# An antibody Fv against ferrous iron transport protein A

The binder covered an arginine-rich surface of ferrous iron transport protein A, from unclassified Bacillota, where short helices meet loops and strands. All structures and binding outcomes here were computed, and none was measured in an assay.

Target sequence: MDIWLSLDRLRAGQRGTVEKIGLTGPLGRRLTDLGLVEGTRVACRMTAPRGDPLAFELRGTVIALRASDARRILCRLEG

Starting Fv: VH: QVQLVQSGAEVKKPGASVKVSCKASGYTFTDKNMHWVRQAPGQGLEWMGETDPEYDQTTYNEKFKGKATMTRDTSTSTAYMELSSLRSEDTAVYYCTIIQYPGTWLPYWGQGTLVTVSS VL: DIVMTQTPLSLSVTPGQPASISCRSSQSSLDYNGNPLLEWYLQKPGQSPKLLIYKASNRFSGVPDRFSGSGSGTGFTLKISRVEAEDVGVYYCFQEFFLTFTFGGGTKLEIK

Predicted structure:
């Protein structure tokens, strides 16, 4: 059974494959430039103690996202 | 202490517009999305949409696209929801509420604003 | 889109007796551990909604222990072990899945 969740719900050590991106505007464009597109594999590297913000690794780069932004990216949790 | 204070009740005629305000305090305004919820008299709660105040990005419930416009003013920590082309079925209490990240629950609600549309 | 179905639509309960309210969702919403993300709210007459239960079974701060939530997947239950007069109001389940937020239709609780 596949588990679908937004990136803000990932925790350190979990990985997902991006399914849908609901971000638009400047941040959405910047993330696209960094390679965050449908099909991209992302790994959650760290969450702050309260789960916000979160750090993600994709394509060898680590980015930080607020939970409010990460929630706009849907992924399929990997095994 | 988180607080959401809404503007007072409004009485409007059909075809007019109304703008409800929601002033936030007790947290960093741009850190939490503002949600709007409608409740028609004797009816249930209905989610209308949310605004990300940092990026001025709004996600609407499809039902309210074209009817509602959600905006904010970060300098006054105030969110707004405007209803256009009012009809009697728009009579309702309108609530603002904020989400508790990283979860999805809504622990803080405004007091509600009654909008009455009558001829 | 998420469809949330609550049953019953209303309940009339003698004080001290138990009450049970059901919510069924068309969409499973889970956290990273697979825990259900389903909330229950109470709206007392004339008041804003107040959070009772989050993540299907966790009582929010200040909520009496006579309230309990259970369920998984798409089926959930709120139970009140012993109804009191202050419990009168309308109960709503609530769920979010990827930018879609949905309340159930509500269950009105009255005292006989």
């Amino acid at each position: 059974m596949d588990i679908w969740l937004s990136l803000d719900r990932l925790r350190a050590g979990q990985r997902g494959t991006v399914e849908k991106i609901g971000l638009t505007g400047p941040l959405g464009r910047r993330l696209t430039d960094l390679g965050l597109v449908e099909g991209t594999r992302v790994a959650c590297r760290m969450t702050a103690p309260r789960g916000d913000p979160l750090a993600f690794e994709l394509r060898g780069t680590v980015i930080a996202l607020r939970a409010s932004d990460a929630r706009r990216i849907l992924c399929r949790l990997e095994g | 202490q988180v607080q959401l204070v809404q503007s007072g009740a409004e009485v409007k005629k059909p075809g007019a517009s109304v703008k409800v305000s929601c002033k936030a305090s007790g947290y960093t305004f741009t850190d939490k999305n503002m949600h709007w919820v409608r409740q028609a008299p004797g009816q249930g709660l209905e989610w209308m949409g949310e605004t990300d105040p940092e990026y001025d990005q709004t996600t609407y419930n499809e039902k309210f696209k074209g009817k509602a416009t959600m905006t904010r003013d970060t300098s006054t920590s105030t969110a707004y929801m405007e209803l256009s082309s009012l009809r009697s079925e728009d009579t309702a209490v309108y609530y603002c509420t904020i989400i508790q990240y990283p979860g999805t629950w809504l622990p803080y609600w405004g007091q509600g604003t009654l909008v009455t549309v009558s001829s | 889109d998420i469809v949330m179905t609550q049953t019953p639509l209303s309940l009339s309960v003698t004080p001290g007796q138990p009450a049970s309210i059901s919510c069924r969702s068309s969409q499973s919403s889970l956290d990273y551990n697979g825990n259900p993300l389903l909330e229950w709210y109470l709206q007392k007459p004339g008041q804003s909604p107040k959070l009772l239960i989050y993540k299907a079974s966790n009582r929010f701060s200040g909520v009496p222990d006579r309230f309990s939530g259970s369920g998984s997947g798409t089926g959930f239950t709120l139970k009140i072990s012993r109804v009191e007069a202050e419990d009168v109001g309308v109960y709503y389940c609530f769920q979010e899945f990827f930018l879609t937020f949905t309340f159930g239709g509500g269950t009105k609780l009255e005292i006989k």

Binder residues carry H: for the heavy chain or L: for the light chain, and unprefixed residues belong to the target. Numbering runs sequentially along each chain and follows no antibody scheme.

In the starting model, the heavy chain lay against the stretch from R66 to R72, while the light chain reached from W4 and R9 across to K20 and L74. Each design was built on the baseline, the best design up to that point, and compared with it.

## 1. H:P102->R + L:F97->L + L:F98->L

With these substitutions, the binder was predicted to grip the target far more loosely than the baseline, and it could not be placed with confidence.

In CDR-L3, L:F97 had rested on W4, and L:F98 on K20, R72, I73 and L74. Leucine kept the hydrophobic character but gave up the broad, flat rings. In CDR-H3, H:P102 had only grazed D8 and R50, and arginine there would loosen the loop and bring positive charge to a basic surface. Any of these could have been responsible.

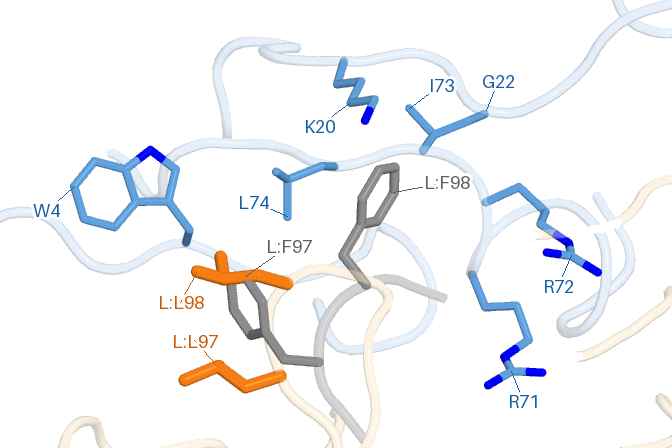
L:F98->L and L:F97->L near W4, K20, R72 and L74, with old side chains in gray, new ones in orange and target residues in blue. The close-ups each come from a single predicted structure, whose polar contacts are dashed; the description keeps to bonds found in a majority of the models.

## 2. H:Y101->L + L:F97->I

This pair was strongly unfavorable for predicted binding, leaving no reliable model of the complex.

H:Y101, in CDR-H3, had packed against S68 and R71, and L:F97 against W4. Aromatic rings can lie flat on arginine or tryptophan in a way that branched aliphatic side chains cannot. That may explain the loss, though neither substitution was tested alone.

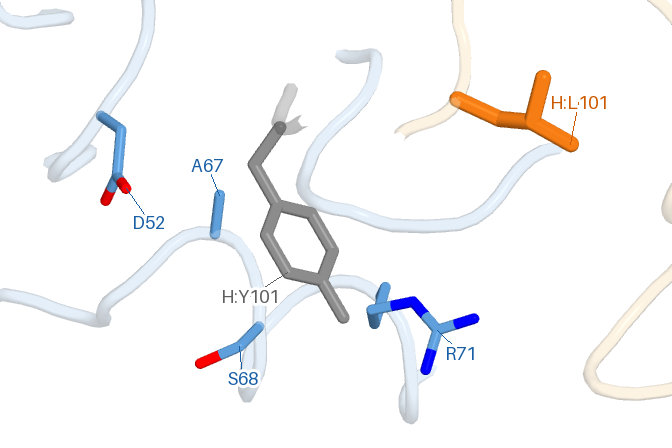
H:Y101->L laid onto the baseline pose, beside D52, A67, S68 and R71.

## 3. L:F98->E + L:F101->L

Under these CDR-L3 substitutions, predicted affinity moved sharply downward, and the binder's position became uncertain.

Glutamate might seem to suit the neighboring K20 and R72, but L:F98 had packed against them and against the nonpolar I73 and L74. A carboxylate would probably be a poor filler for that space. L:F101 had only brushed R71, although its share of the loss could not be separated.

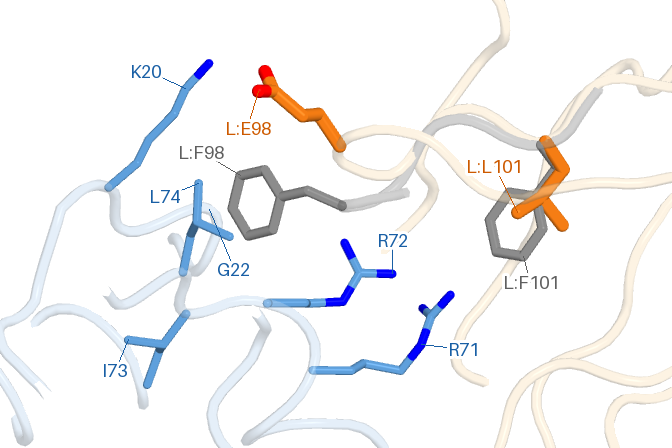
L:F98->E and L:F101->L laid onto the baseline pose, near K20, R71, R72, I73 and L74.

## 4. H:E50->R + L:L99->M

On this prediction, the pair made binding much weaker, with no dependable pose.

H:E50, in CDR-H2, had formed salt bridges with R71 and R72. Reversing its charge would turn that attraction into repulsion, which was the likelier cause. The CDR-L3 substitution was chemically milder, but it also altered a residue that had packed on R72.

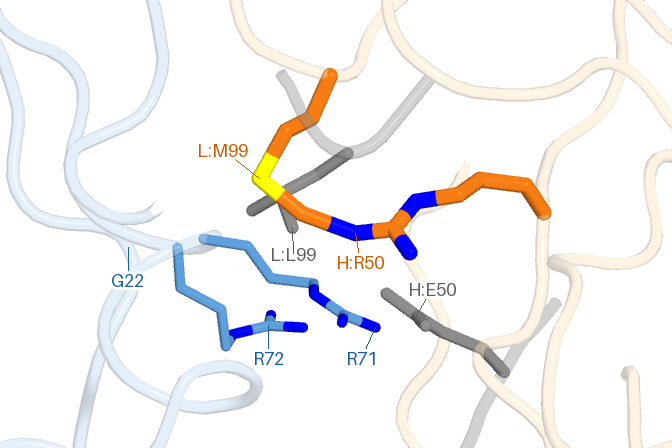
H:E50->R and L:L99->M near G22, R71 and R72.

## 5. H:Y55->E

Once this substitution was made, the binder was expected to hold the target about as tightly as the baseline, so it was not kept.

The CDR-H2 tyrosine had made only glancing contact with R66 and D69. Glutamate stayed at the fringe of R66 without forming a salt bridge, so little seemed to be gained or lost.

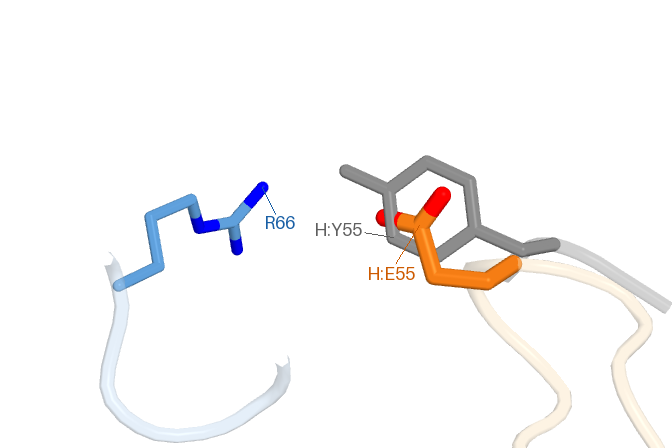
H:Y55->E beside R66, with the old binder laid onto the new pose.

## 6. L:E96->M

This substitution was highly unfavorable for computed binding, and no trustworthy pose emerged.

L:E96, in CDR-L3, had formed a salt bridge with the helical residue R9. Methionine has similar reach but no charge. Since nothing else changed, the result pointed to this charge pair as an anchor of the interface.

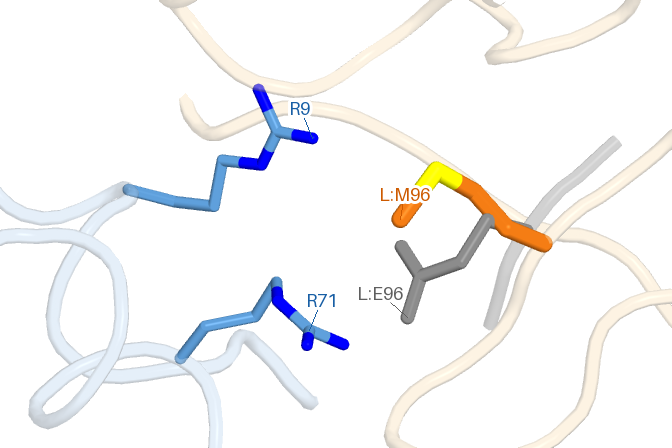
L:E96->M near R9 and R71.

## 7. H:I99->D

Under this substitution, predicted affinity moved far upward, and the design became the baseline.

The CDR-H3 isoleucine had scarcely reached R71, whereas aspartate formed a salt bridge with it. Supplying a countercharge where there had been only hydrocarbon was the likely source of the gain.

The interface also shifted elsewhere. H:D52 gained a salt bridge with R66, H:Q57 packed on L23, and H:P102 settled against the target's D52. L:Y32 stopped packing on R11, and L:F97 on W4.

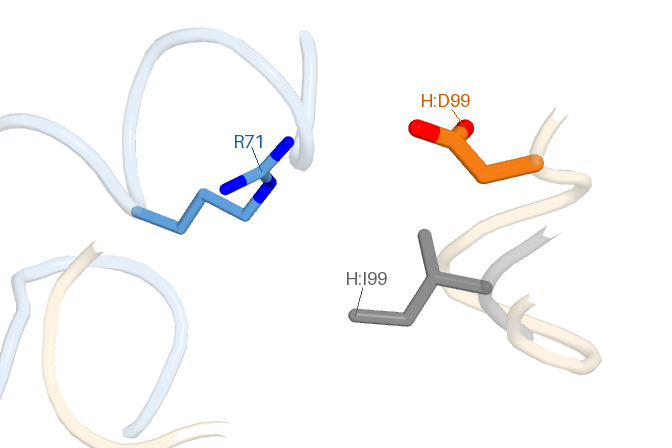
H:I99->D beside R71.

## 8. L:F98->V

By prediction, this substitution made binding much weaker, and the binder no longer had a well-defined placement.

In the baseline, the phenylalanine spanned S6, K20, R72, I73 and L74. Valine is hydrophobic but was presumably too short to cover that patch. Tested alone, it showed that shrinking this one side chain was enough to undo the modelled complex.

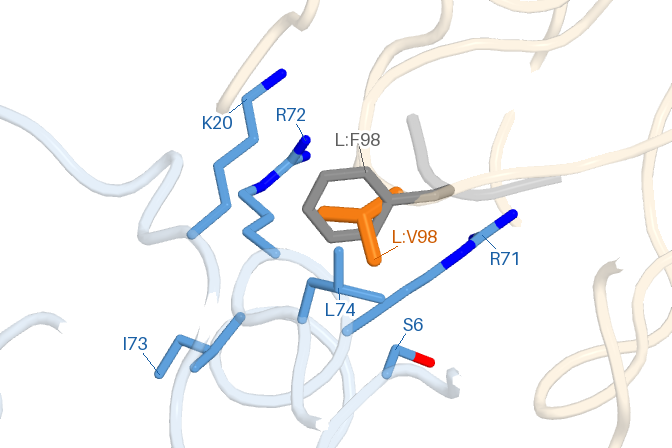
L:F98->V among S6, K20, R71, R72, I73 and L74.

## 9. H:D31->L + L:F98->Q + L:F101->L

With this combination, the predicted grip was far looser than the baseline's, and the pose could not be established.

H:D31, in CDR-H1, had no consistent contact with the target, and L:F101 only skimmed R71. Suspicion therefore fell mainly on L:F98->Q, which replaced a well-packed ring with a flexible amide. That reading matched the other nonaromatic replacements there, without clearing the accompanying substitutions.

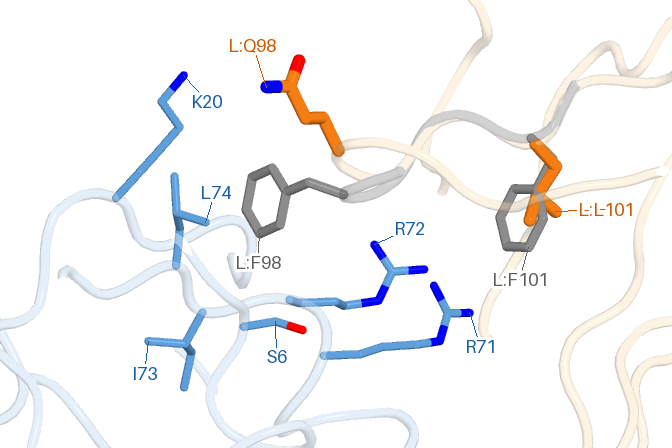
L:F98->Q and L:F101->L laid onto the baseline pose, near K20, R71, R72 and L74.

## 10. L:Y32->N + L:F98->Y

This pair was favorable for predicted binding and was carried forward.

L:Y98 kept the ring against K20, R72 and L74 and added a hydrogen bond to the R72 backbone, though packing on S6 and I73 lapsed. In CDR-L1, L:Y32 had packed on R9, T47 and G51, with hydrogen bonds involving R11, P49 and G51. Asparagine retained only the packing on R9. The added hydroxyl at L:98 was a plausible source of the gain, but the substitutions were not separated.

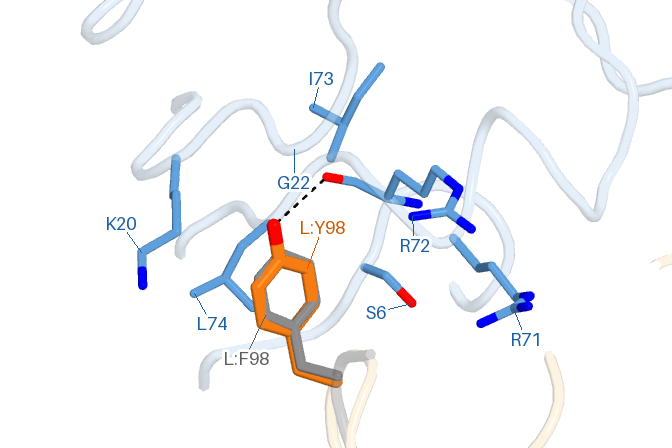
L:F98->Y near S6, K20, R72, I73 and L74.

## 11. L:N35->D

Under this substitution, computed affinity did not move appreciably, and the baseline stood.

Neither asparagine nor aspartate at this CDR-L1 position made a lasting contact with the target. Negative charge without a partner in reach apparently offered little, even facing a basic surface.

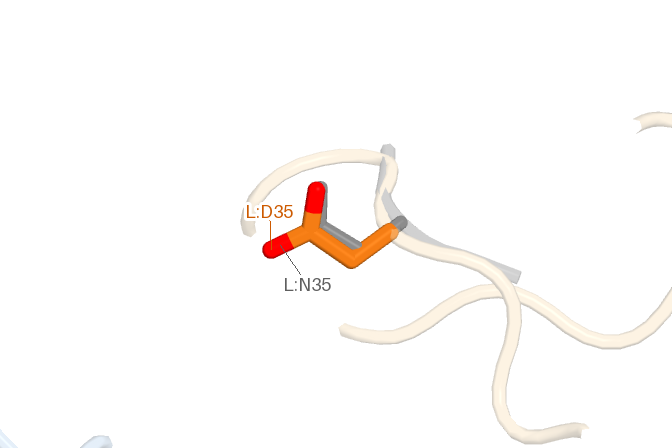
L:N35->D, with no target residue close enough to be drawn.

## 12. H:Y55->E + L:G34->P

On this prediction, the pair made binding essentially no different, and it was set aside.

H:Y55 by now packed on L27, and glutamate kept that contact while adding a hydrogen bond to the L27 backbone. Proline in CDR-L1 packed on R11, which glycine had only approached. H:E54 gained a salt bridge with R66, H:Q57 a hydrogen bond to T24, and L:F101 packing on R71. However, R9 lost its hydrogen bonds from H:Y101, L:S29 and the L:L30 backbone, so gains and losses may have cancelled.

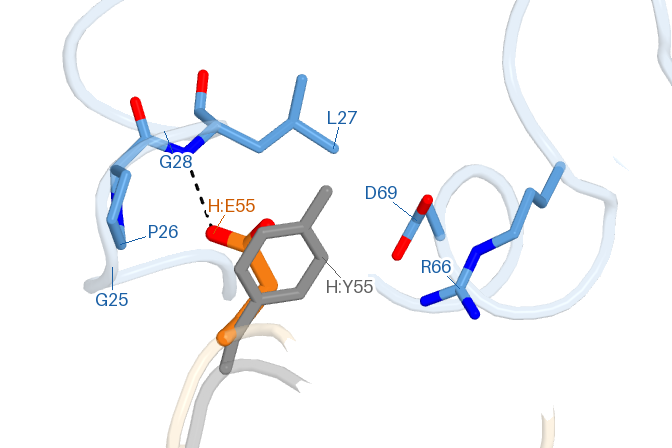
H:Y55->E near G25, P26, L27, G28 and R66.

## 13. H:Y55->E + H:Q100->D + L:D31->Q

Once these substitutions were made, the binder was predicted to grip more tightly, and all of them entered the baseline.

H:E55 again bonded to the L27 backbone and H:Q57 to T24, and the same hydrogen bonds to R9 were lost. This time L:N33 gained packing on L5 and a hydrogen bond to the R9 backbone. L:Q31, in CDR-L1, lightly touched W4 and L5 as well as R9, while H:100 in CDR-H3 had no persistent contact before or after.

H:Y55->E had been neutral in designs 5 and 12, so it could not be credited alone. The improved seating of CDR-L1 may have made the difference.

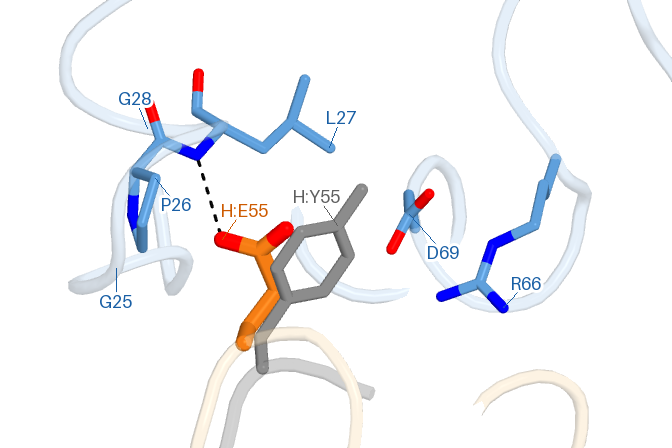
H:Y55->E beside G25, P26, L27, G28 and R66.

## 14. H:E55->Y + H:Q57->E

This CDR-H2 pair was unfavorable for modelled binding and was dropped.

The restored tyrosine still packed on L27 but lost the bond to its backbone. H:Q57 had packed on L23 and T24 and hydrogen-bonded to the G22 backbone and to both the backbone and side chain of T24. Glutamate kept none of this and bonded to the G25 backbone instead. An amide can donate as well as accept hydrogen bonds, which probably suited this uncharged loop better than a carboxylate did.

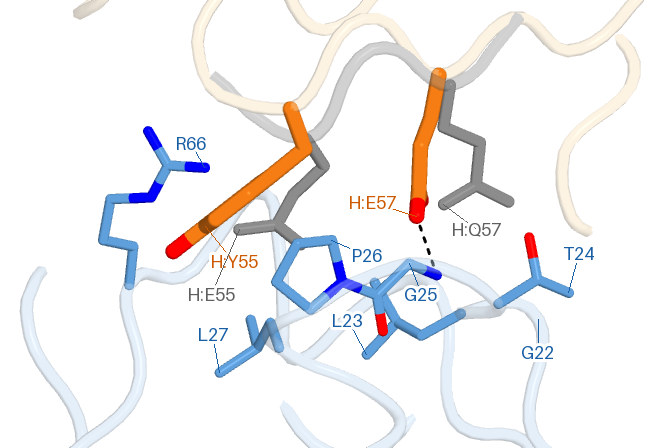
H:Q57->E and H:E55->Y along G22, L23, T24, G25, P26 and L27.

## 15. H:W105->E + L:N32->W + L:N33->E

Under these substitutions, predicted affinity fell steeply.

H:W105, in CDR-H3, had packed on R71, whereas glutamate found no stable partner. L:N33 had packed on L5 and R9 and made hydrogen bonds with R9, R11 and Q14, a network that gave way to a salt bridge with R11. L:W32 packed on R9 and R11, going beyond asparagine's faint contact with R9.

Farther off, the hydrogen bonds from H:E55 to L27 and from H:Q57 to T24 disappeared, as did the packing of L:L99 on R71. The new contacts apparently did not repay these losses, though the blame could not be divided among the substitutions.

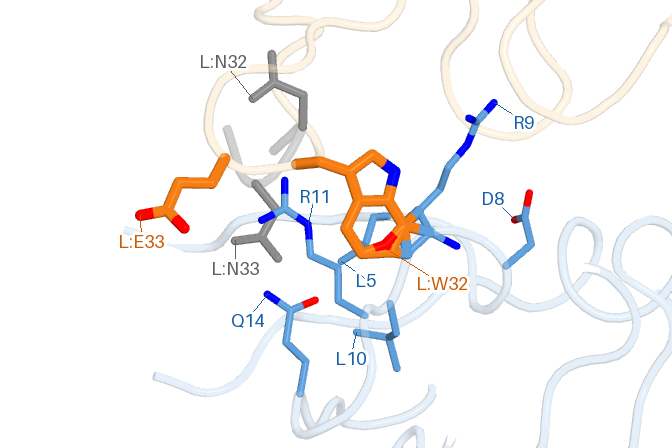
L:N33->E and L:N32->W near L5, R9, R11 and Q14, with the old binder laid onto the new pose.

## 16. L:L30->F + L:L37->V

By prediction, this CDR-L1 pair left binding about the same, so it was not adopted.

Phenylalanine packed on L74, where leucine had only grazed W4 and L5. The shorter valine at L:37 gave up most of the contact with R9. The effects may have offset each other, or both may have been small.

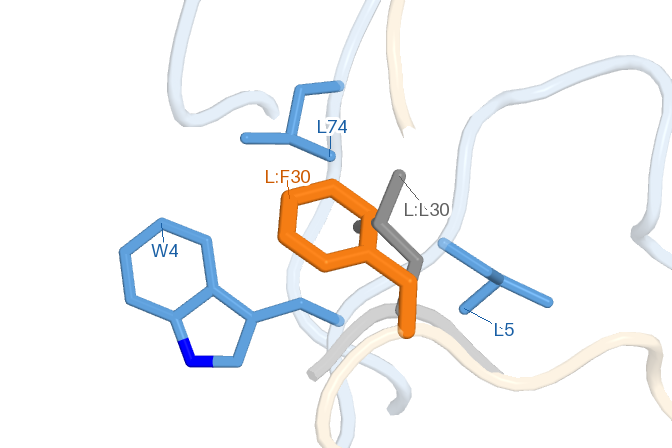
L:L30->F near W4, L5 and L74.

## The final design

Design 13 was the best overall, with a confidently modelled interface and far stronger predicted binding than the start. It carried H:Y55->E + H:I99->D + H:Q100->D + L:D31->Q + L:Y32->N + L:F98->Y.

Final Fv: VH: QVQLVQSGAEVKKPGASVKVSCKASGYTFTDKNMHWVRQAPGQGLEWMGETDPEEDQTTYNEKFKGKATMTRDTSTSTAYMELSSLRSEDTAVYYCTIDDYPGTWLPYWGQGTLVTVSS VL: DIVMTQTPLSLSVTPGQPASISCRSSQSSLQNNGNPLLEWYLQKPGQSPKLLIYKASNRFSGVPDRFSGSGSGTGFTLKISRVEAEDVGVYYCFQEFYLTFTFGGGTKLEIK

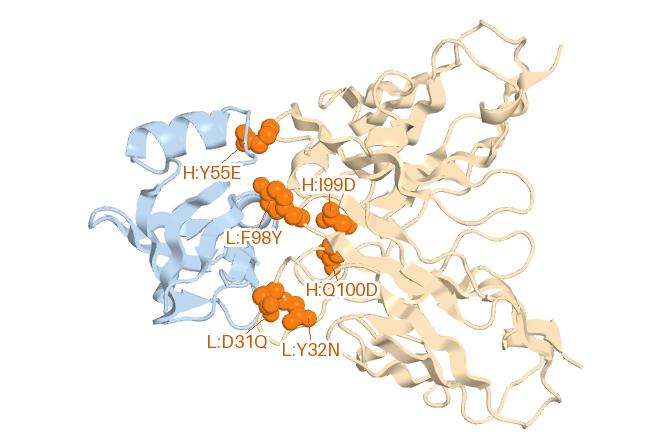
The whole final complex, with the target in pale blue, the binder in pale orange and side chains that differ from the start as orange spheres.

## What the predictions favored on this target

The predictions favored acidic side chains placed directly against R9, R71 and R72. In the final model, H:E50 paired with R71 and R72, L:E96 with R9 and R71, and H:D52 with R66. Aspartate at H:99 gave the only large predicted gain, although its salt bridge to R71 was not among the final model's main contacts.

They also favored an aromatic ring at L:98, covering K20, R72 and L74, with tyrosine able to bond to the R72 backbone. H:Y101, H:W105, L:L99 and L:F101 packed around R71, though none was tested in isolation. At the edges, the best design used neutral amides, H:Q57 against the G22 to T24 loop and L:N33 against R9, R11 and Q14.

The substitutions to avoid were those that removed or reversed a paired acid, or replaced the L:98 ring with a nonaromatic side chain. Designs that traded well-seated rings or amides for glutamate also fared worse, and an acid with no partner in reach brought no predicted benefit on its own.